# How a nanobody sits on archease, one side chain at a time

The starting design is a 118-residue nanobody modelled against archease, a protein from the Terrabacteria group. Its second binding loop, CDR2, runs alongside a target strand and rests against a neighbouring helix. Its third loop, CDR3, lies across the same helix and reaches the strands beyond.

Target sequence: MTRFDIIDHTADAGIVAYGNDLREAFANAAYGMFSLVAELNGIGEGSCHEVNVEATDQEALLVAWLNELLYLFDVERVIFHRFDIIELENNRLQAKAYGEKIDKSRHLLKTEVKAATYHSLKIEKENGFRIQVILDM

Starting nanobody: QGQLVESGGGLVQPGGSLRLSCADAGDGFSDYVMAWYRQAPGKERELVARIYPGGAKVYADFVKGRFTISRDNAKSTLYLQMNSLKPEDTAMYYCARYKVKDPTYEYWGQGTRVTVSA

Predicted complex (target, then binder):
Amino acid sequence: MTRFDIIDHTADAGIVAYGNDLREAFANAAYGMFSLVAELNGIGEGSCHEVNVEATDQEALLVAWLNELLYLFDVERVIFHRFDIIELENNRLQAKAYGEKIDKSRHLLKTEVKAATYHSLKIEKENGFRIQVILDM
Amino acid sequence: QGQLVESGGGLVQPGGSLRLSCADAGDGFSDYVMAWYRQAPGKERELVARIYPGGAKVYADFVKGRFTISRDNAKSTLYLQMNSLKPEDTAMYYCARYKVKDPTYEYWGQGTRVTVSA
Repeated sequence: MTRFDIIDHTADAGIVAYGNDLREAFANAAYGMFSLVAELNGIGEGSCHEVNVEATDQEALLVAWLNELLYLFDVERVIFHRFDIIELENNRLQAKAYGEKIDKSRHLLKTEVKAATYHSLKIEKENGFRIQVILDM
Repeated sequence: QGQLVESGGGLVQPGGSLRLSCADAGDGFSDYVMAWYRQAPGKERELVARIYPGGAKVYADFVKGRFTISRDNAKSTLYLQMNSLKPEDTAMYYCARYKVKDPTYEYWGQGTRVTVSA
């Protein structure tokens, strides 16, 4: 099953992430976002960061999840490529993000992603979950 | 930078509570991600909690439900309610802000000291 697809708009890119459940869709949304940031094949897992988020609804939870990962990328200088959603219920998320410190001699950085946005944001359930998120690049 | 001023620290017994405040004299408080960091003697600074403009909250693992971050946009003030305090929580506590699109920090005030002594 496809983990995500890229949506290409005139000014900004978006992604559509898929999952059999919401945890998988959230993990694949993060994976899709970081696939725009860097080539993820070959990224090691020497770094692990725990993320604990609470929000008022699922859309806010998703946006905060993605923006927290972008924050950690910027300040910890870690490229994440694997996301383990430990808990996702009652508008709370606990996850571990795995990756490694940026090494420009080994890593291929692609596009800057500045933020995940609420623009055209969708979380839909049919036989599985589909997340649409527009990214500010 | 003198735009963020922390207060509310003090000496407290283990199991006690404190409420920290951070006044933001700058413009646009409601648009910023706000955070509390702490630094114990001889330790690296570490995140305690973060709150996004839309109200989403992020907590460090060691918080384990003991602390609650909140904001009052009308008063341009950030809060940290700290309950069930432990000696390990002894540190200088700093507030910080950044914009989601530009996570360059502008701030560390003088901080406010929290001492949890047996």

Residues are numbered sequentially along each chain, without an antibody numbering scheme. The nanobody's K57 and Y59 pair backbone to backbone with the target's E54 and N52. On the helix, the target's E68 forms a salt bridge with the nanobody's R50, while the target's Y71 is surrounded by the nanobody's Y37, R50, Y98, P103 and Y105.

All structures here are computed, and their effects on binding are estimates that no experiment has checked. Each mutant is made from the running best and compared with it.

## CDR3 and the target's D136 and Y71

The first mutant, K101H, replaces a CDR3 lysine that rests against the target's D136 and forms a salt bridge with it. Predicted binding is weaker. Histidine makes a hydrogen bond to D136 instead, while the nanobody's V100 loses contact with the target's N67 and Y105 loses its hydrogen bond to the target's Y71. The cost may come from this wider loosening of the loop as much as from the lost charge.

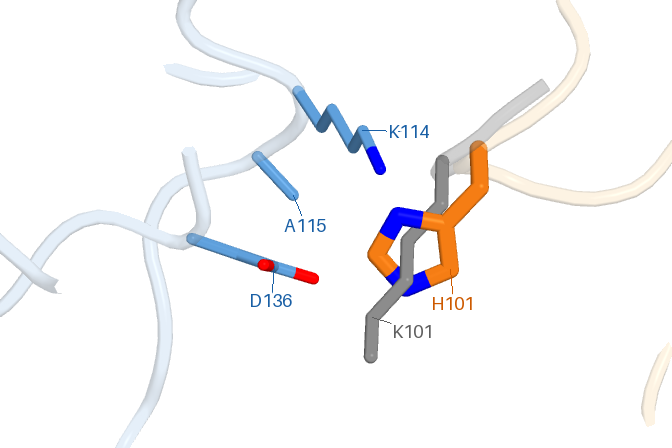
K101H near the target's K114, A115 and D136, with the old side chain in gray, the new one in orange and target residues in blue. The close-ups each come from a single predicted structure, whose polar contacts are dashed; the discussion ignores those that don't recur across predictions.

Y98D changes a CDR3 tyrosine that lies against the target's Y71. This mutant comes out behind in the prediction. Aspartate only grazes Y71, and although the nanobody's Y52 gains contact with the target's A64, packing against the target's E50 and E54 is lost, as is the hydrogen bond from Y105. A short, charged side chain is probably a poor substitute for a broad aromatic ring.

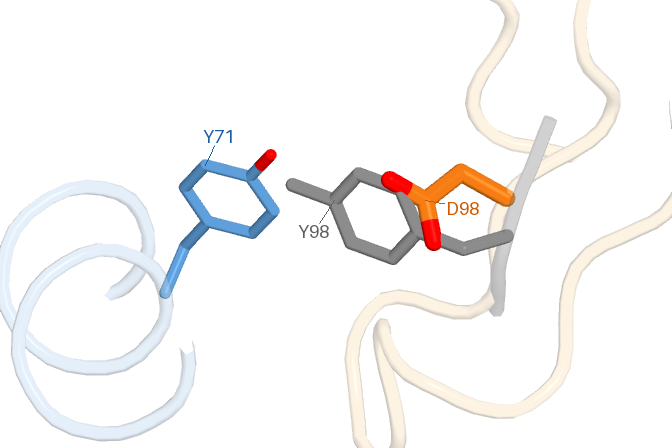
Y98D beside the target's Y71.

## CDR2 near the target's A60 and Y118

G54N puts a side chain on a CDR2 glycine that has no stable contact with the target. The replacement is predicted to be helpful, and this mutant becomes the running best. Asparagine nestles against the target's A60 and Y118, hydrogen bonding to Y118 and to the backbone of A60. Its small amide can both donate and accept hydrogen bonds, which likely lets it engage polar groups beyond glycine's reach.

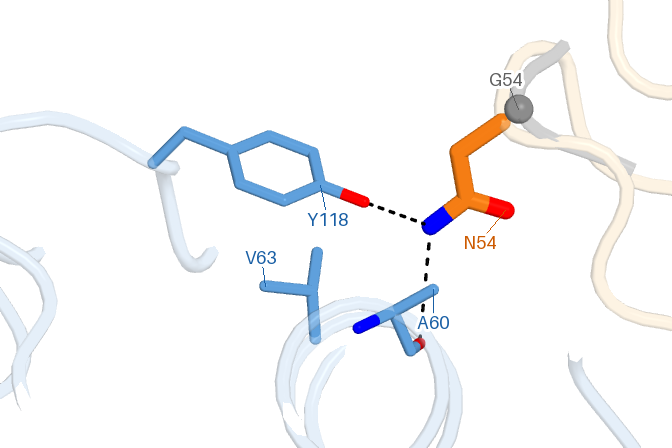
G54N with the target's A60, V63 and Y118.

## Along the helix and its neighbouring strand

Y98L exchanges the tyrosine lying against the target's Y71 for leucine. Predicted binding is much weaker. The model finds no reliable placement for the nanobody, so there are no new contacts to interpret. Taken with Y98D, this suggests that hydrophobicity alone is insufficient and that the ring's size or flat shape matters.

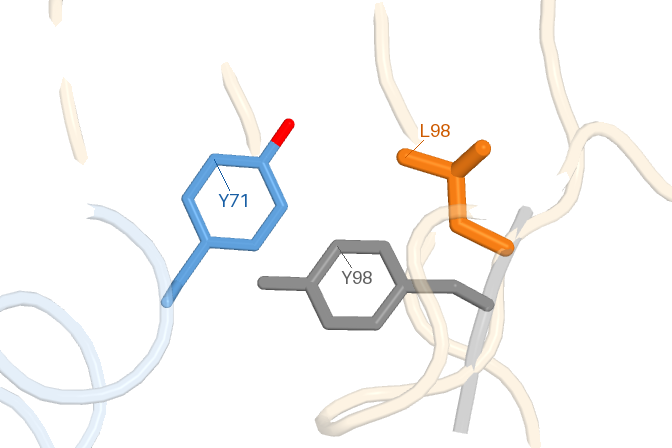
Y98L beside the target's Y71.

In CDR2, V58T alters a valine tucked against the target's V53 on the strand and E68 on the helix. The mutant comes out far behind in the prediction, with no dependable binding arrangement. Threonine has nearly the shape of valine but trades a methyl group for a hydroxyl, which may be costly to bury here.

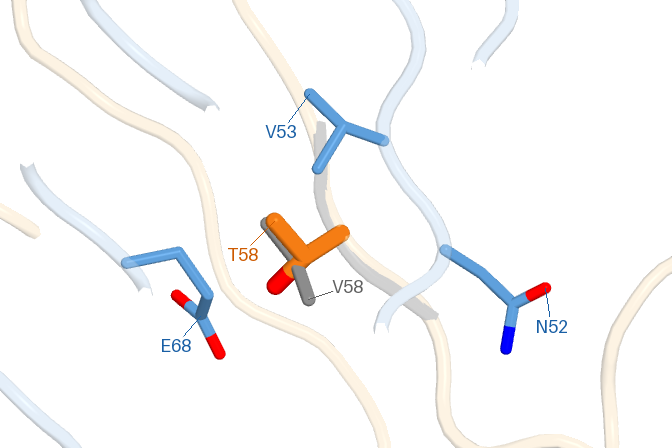
V58T with the target's N52, V53 and E68.

V58L places a longer hydrocarbon side chain at the same contact with the target's V53 and E68. It is predicted to be very harmful, and the position of the nanobody is again uncertain. Since leucine is nonpolar too, the likely problem is its extra bulk or different branching.

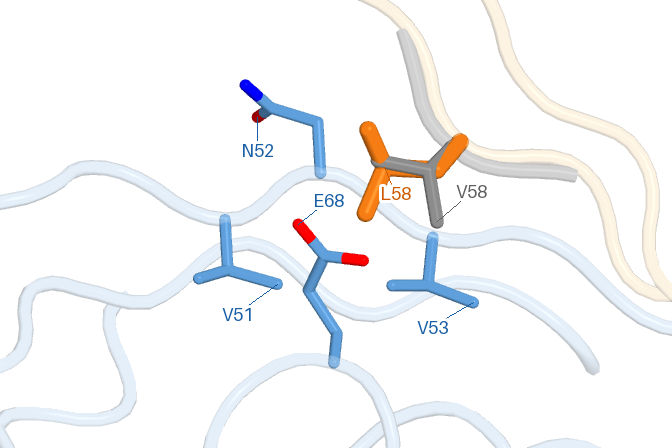
V58L with the target's V51, N52, V53 and E68.

V58R gives that valine's place, against the target's V53 and acidic E68, to a positively charged arginine. Predicted binding is far weaker, and no convincing complex emerges. Any attraction to E68 seems unable to make up for putting a long, charged group where a compact, nonpolar one fits.

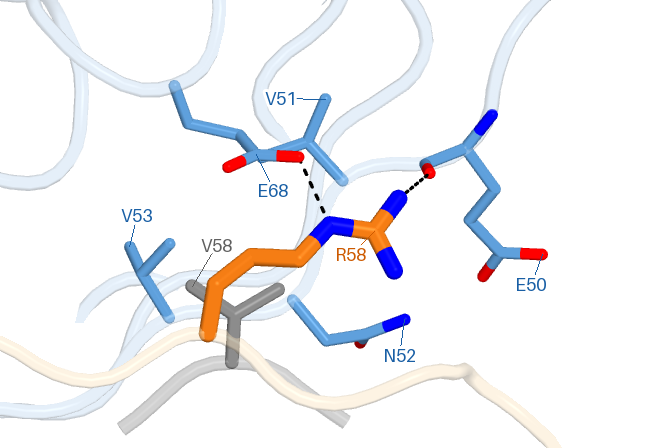
V58R with the target's E50, V51, N52, V53 and E68.

## The loops on either side of the helix

The next mutant combines V100R and K101S in CDR3. In the running best, the valine touches the target's N67, while the lysine lies against the target's K114 and forms its salt bridge with D136. The pair comes out behind in the prediction.

Arginine reaches the target's L70 and K114 and hydrogen bonds to the backbone of V113. Serine makes no lasting contact, and the nanobody's P103 comes away from the target's Y71. The new contacts apparently fail to repay the losses, though neither replacement can be blamed alone.

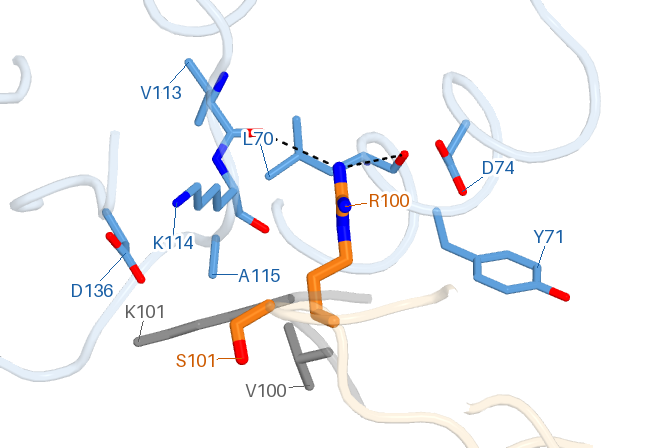
V100R and K101S with the target's L70, Y71, D74, V113, K114, A115 and D136.

A56H enlarges a CDR2 alanine that touches the target's A55. The replacement is predicted to be very harmful, leaving no trustworthy model of the complex. This alanine sits just before the nanobody's backbone pairing with the target strand, so a bulky ring could plausibly hold the two backbones apart.

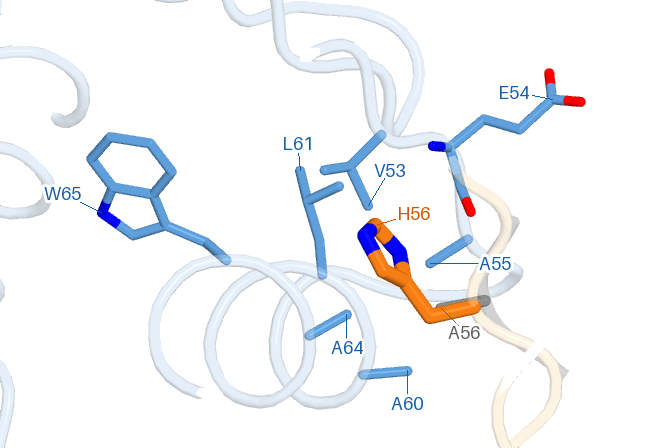
A56H laid onto the earlier design's pose, with the target's V53, E54, A55, A60, L61, A64 and W65.

G28N and K101R arrive together. The CDR1 glycine has no consistent target contact, and the lysine touches the target's K114 and pairs with D136. Predicted binding is stronger, and both replacements join G54N in the running best.

Arginine keeps the salt bridge to D136, although it sits close to the positive charge of K114, and the new asparagine finds no steady partner. These contacts do not clearly explain the gain or show which replacement supplies it.

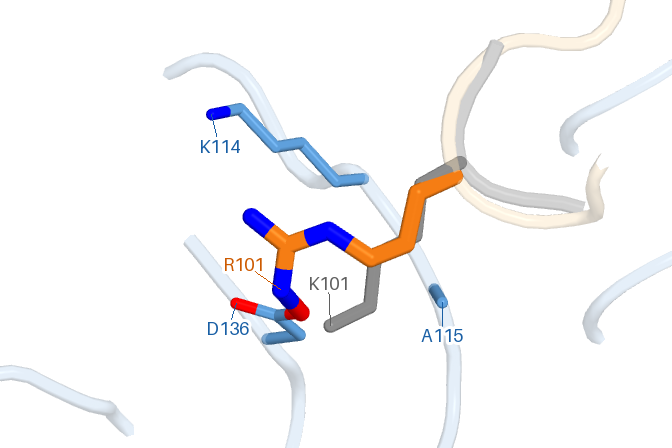
K101R with the target's K114, A115 and D136.

## The helix face around N67, E68 and Y71

Y52R replaces a CDR2 tyrosine that leans on the target's N67 and hydrogen bonds to both the side chain and backbone of E68. The mutant falls far behind in the prediction, and its placement on the target is unresolved. A flexible arginine probably cannot reproduce the way a rigid ring covers the helix while holding a hydroxyl in position.

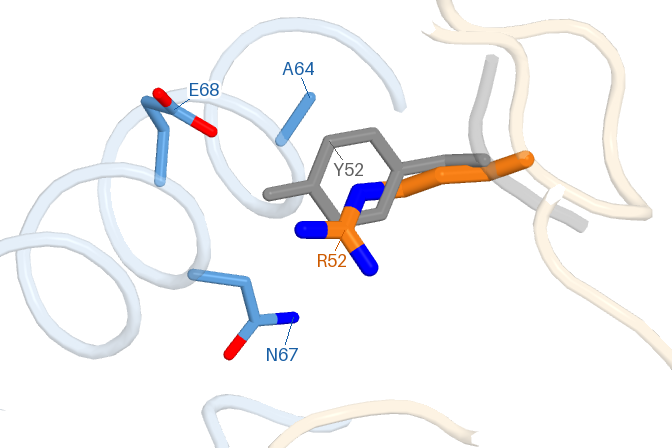
Y52R with the target's A64, N67 and E68.

Y105K changes a CDR3 tyrosine that touches the target's Y71 in the starting design but has no stable contact in the running best. This mutant comes out ahead in the prediction, so K105 is carried forward. The lysine has no stable target contact either, which leaves the improvement unexplained.

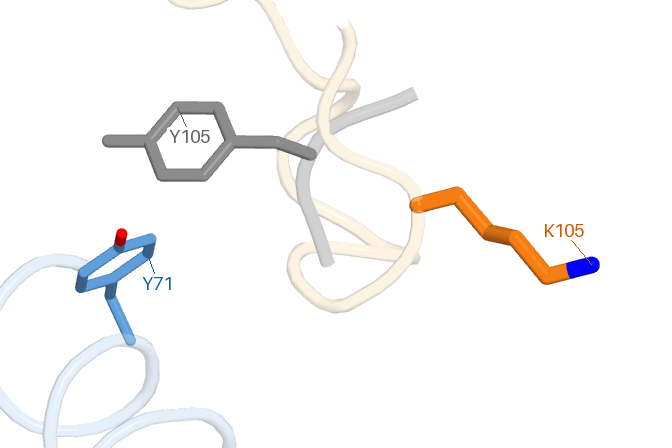
Y105K with the target's Y71.

## Contacts with the target's strands

R101S shortens the arginine that lies against the target's K114 and forms a salt bridge with D136. It is predicted to be harmless, with binding about unchanged, and the running best keeps arginine. Serine only brushes those two residues, so the salt bridge appears dispensable in this setting. Perhaps losing the attraction to D136 is balanced by relief from the repulsion of K114.

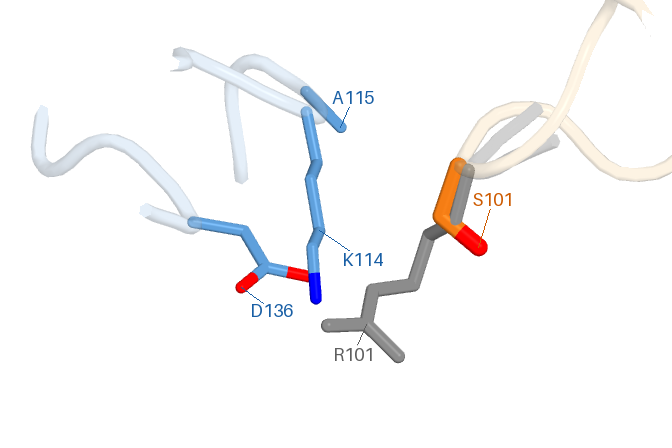
R101S with the target's K114, A115 and D136.

V58K substitutes lysine for the valine against the target's V53 and E68. Predicted binding is much weaker, and the model cannot place the nanobody with confidence. As with the other replacements here, the simplest reading is that the site needs both valine's compact shape and its nonpolar surface.

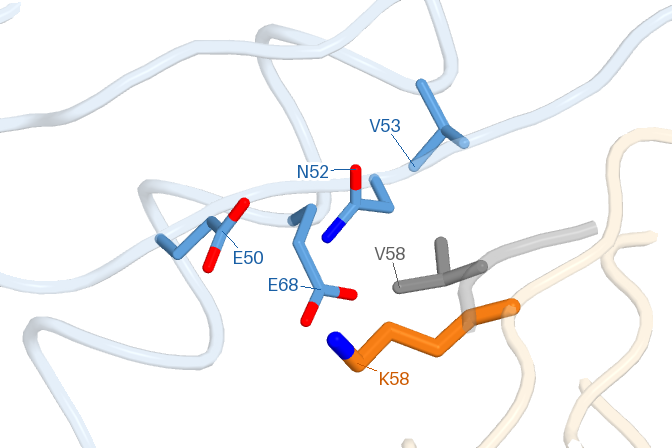
V58K with the target's E50, N52, V53 and E68.

## Where CDR3 and CDR2 meet the helix

Y98L and V100F together change the CDR3 residues that touch the target's Y71 and N67, respectively. The combination is predicted to be very harmful. Leucine scarcely reaches Y71, while phenylalanine contacts the target's N67 and A115. The nanobody's R101 gains contact with the target's L70 and a salt bridge to D74, but the nanobody's Y52 loses its packing on the helix and its hydrogen bond to the target's backbone.

Y98L alone is very harmful in the prediction for an earlier running best, making it the likelier cause. The effect of V100F by itself is unknown.

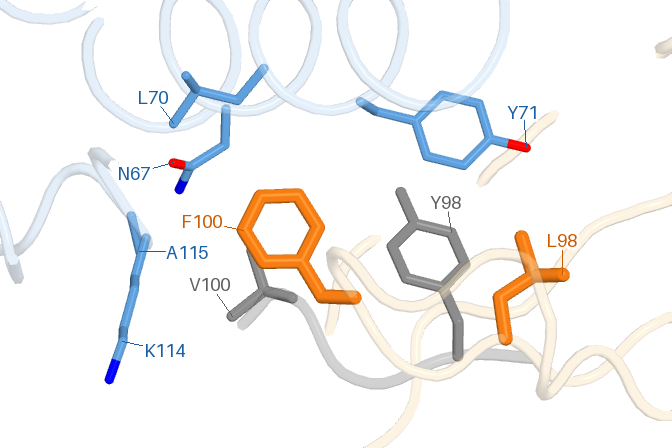
Y98L and V100F with the target's N67, L70, Y71, K114 and A115.

In CDR2, Y52T is paired with N54E. The tyrosine rests on the target's A64 and N67 and hydrogen bonds to E68, while the asparagine bonds to the target's A60 and Y118. The mutant comes out far behind in the prediction. Threonine makes no lasting contact, and glutamate touches Y118 without either of asparagine's hydrogen bonds. Weakening both footholds probably explains the drop, though their shares cannot be separated.

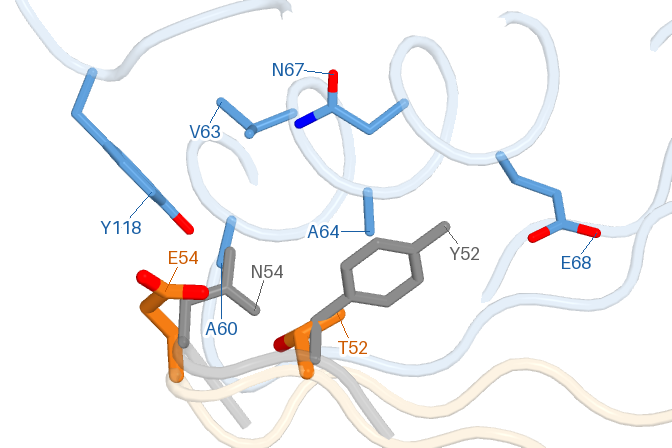
Y52T and N54E with the target's A60, V63, A64, N67, E68 and Y118.

## The interface as a whole

The best design overall carries G28N, G54N, K101R and Y105K. Its predicted binding is much stronger than that of the starting design, and its interface is modelled with confidence.

Final nanobody: QGQLVESGGGLVQPGGSLRLSCADAGDNFSDYVMAWYRQAPGKERELVARIYPNGAKVYADFVKGRFTISRDNAKSTLYLQMNSLKPEDTAMYYCARYKVRDPTKEYWGQGTRVTVSA

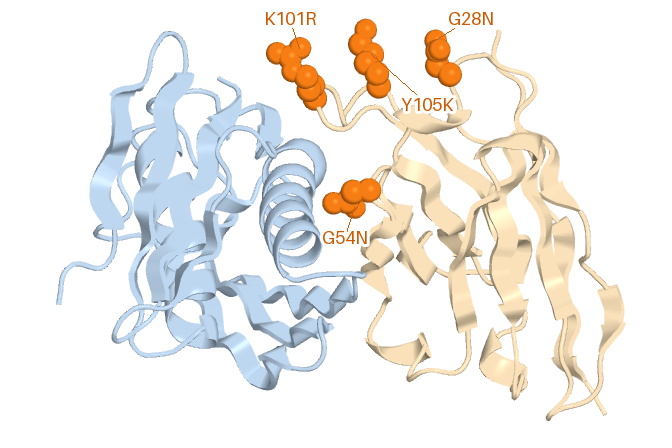
The final complex, with the target in pale blue, the nanobody in pale orange and the side chains that differ from the start as orange spheres.

The predictions favor a binder whose CDR2 fits closely between the target's strand and helix, with backbone pairing through nanobody positions 57 and 59. Around that pairing, they favor tyrosine at 52 against the helix, asparagine at 54 for hydrogen bonds to the target's A60 and Y118, a small alanine at 56 and a compact, nonpolar valine at 58. In CDR3, they favor an aromatic tyrosine at 98 against the target's Y71. The nanobody's Y37 and R50 also contact the helix in the final design, though no mutant tests them.

The preferences are less clear further along CDR3. Arginine and serine do about equally well at 101, and lysine is preferred to tyrosine at 105 without a contact to explain it. The changes to avoid, according to the predictions, are added bulk at 56, added bulk or polarity at 58, and loss of the ring at 52 or 98. At 52 and 58, even a charge that complements the target's nearby E68 appears to be no substitute for a side chain that fits.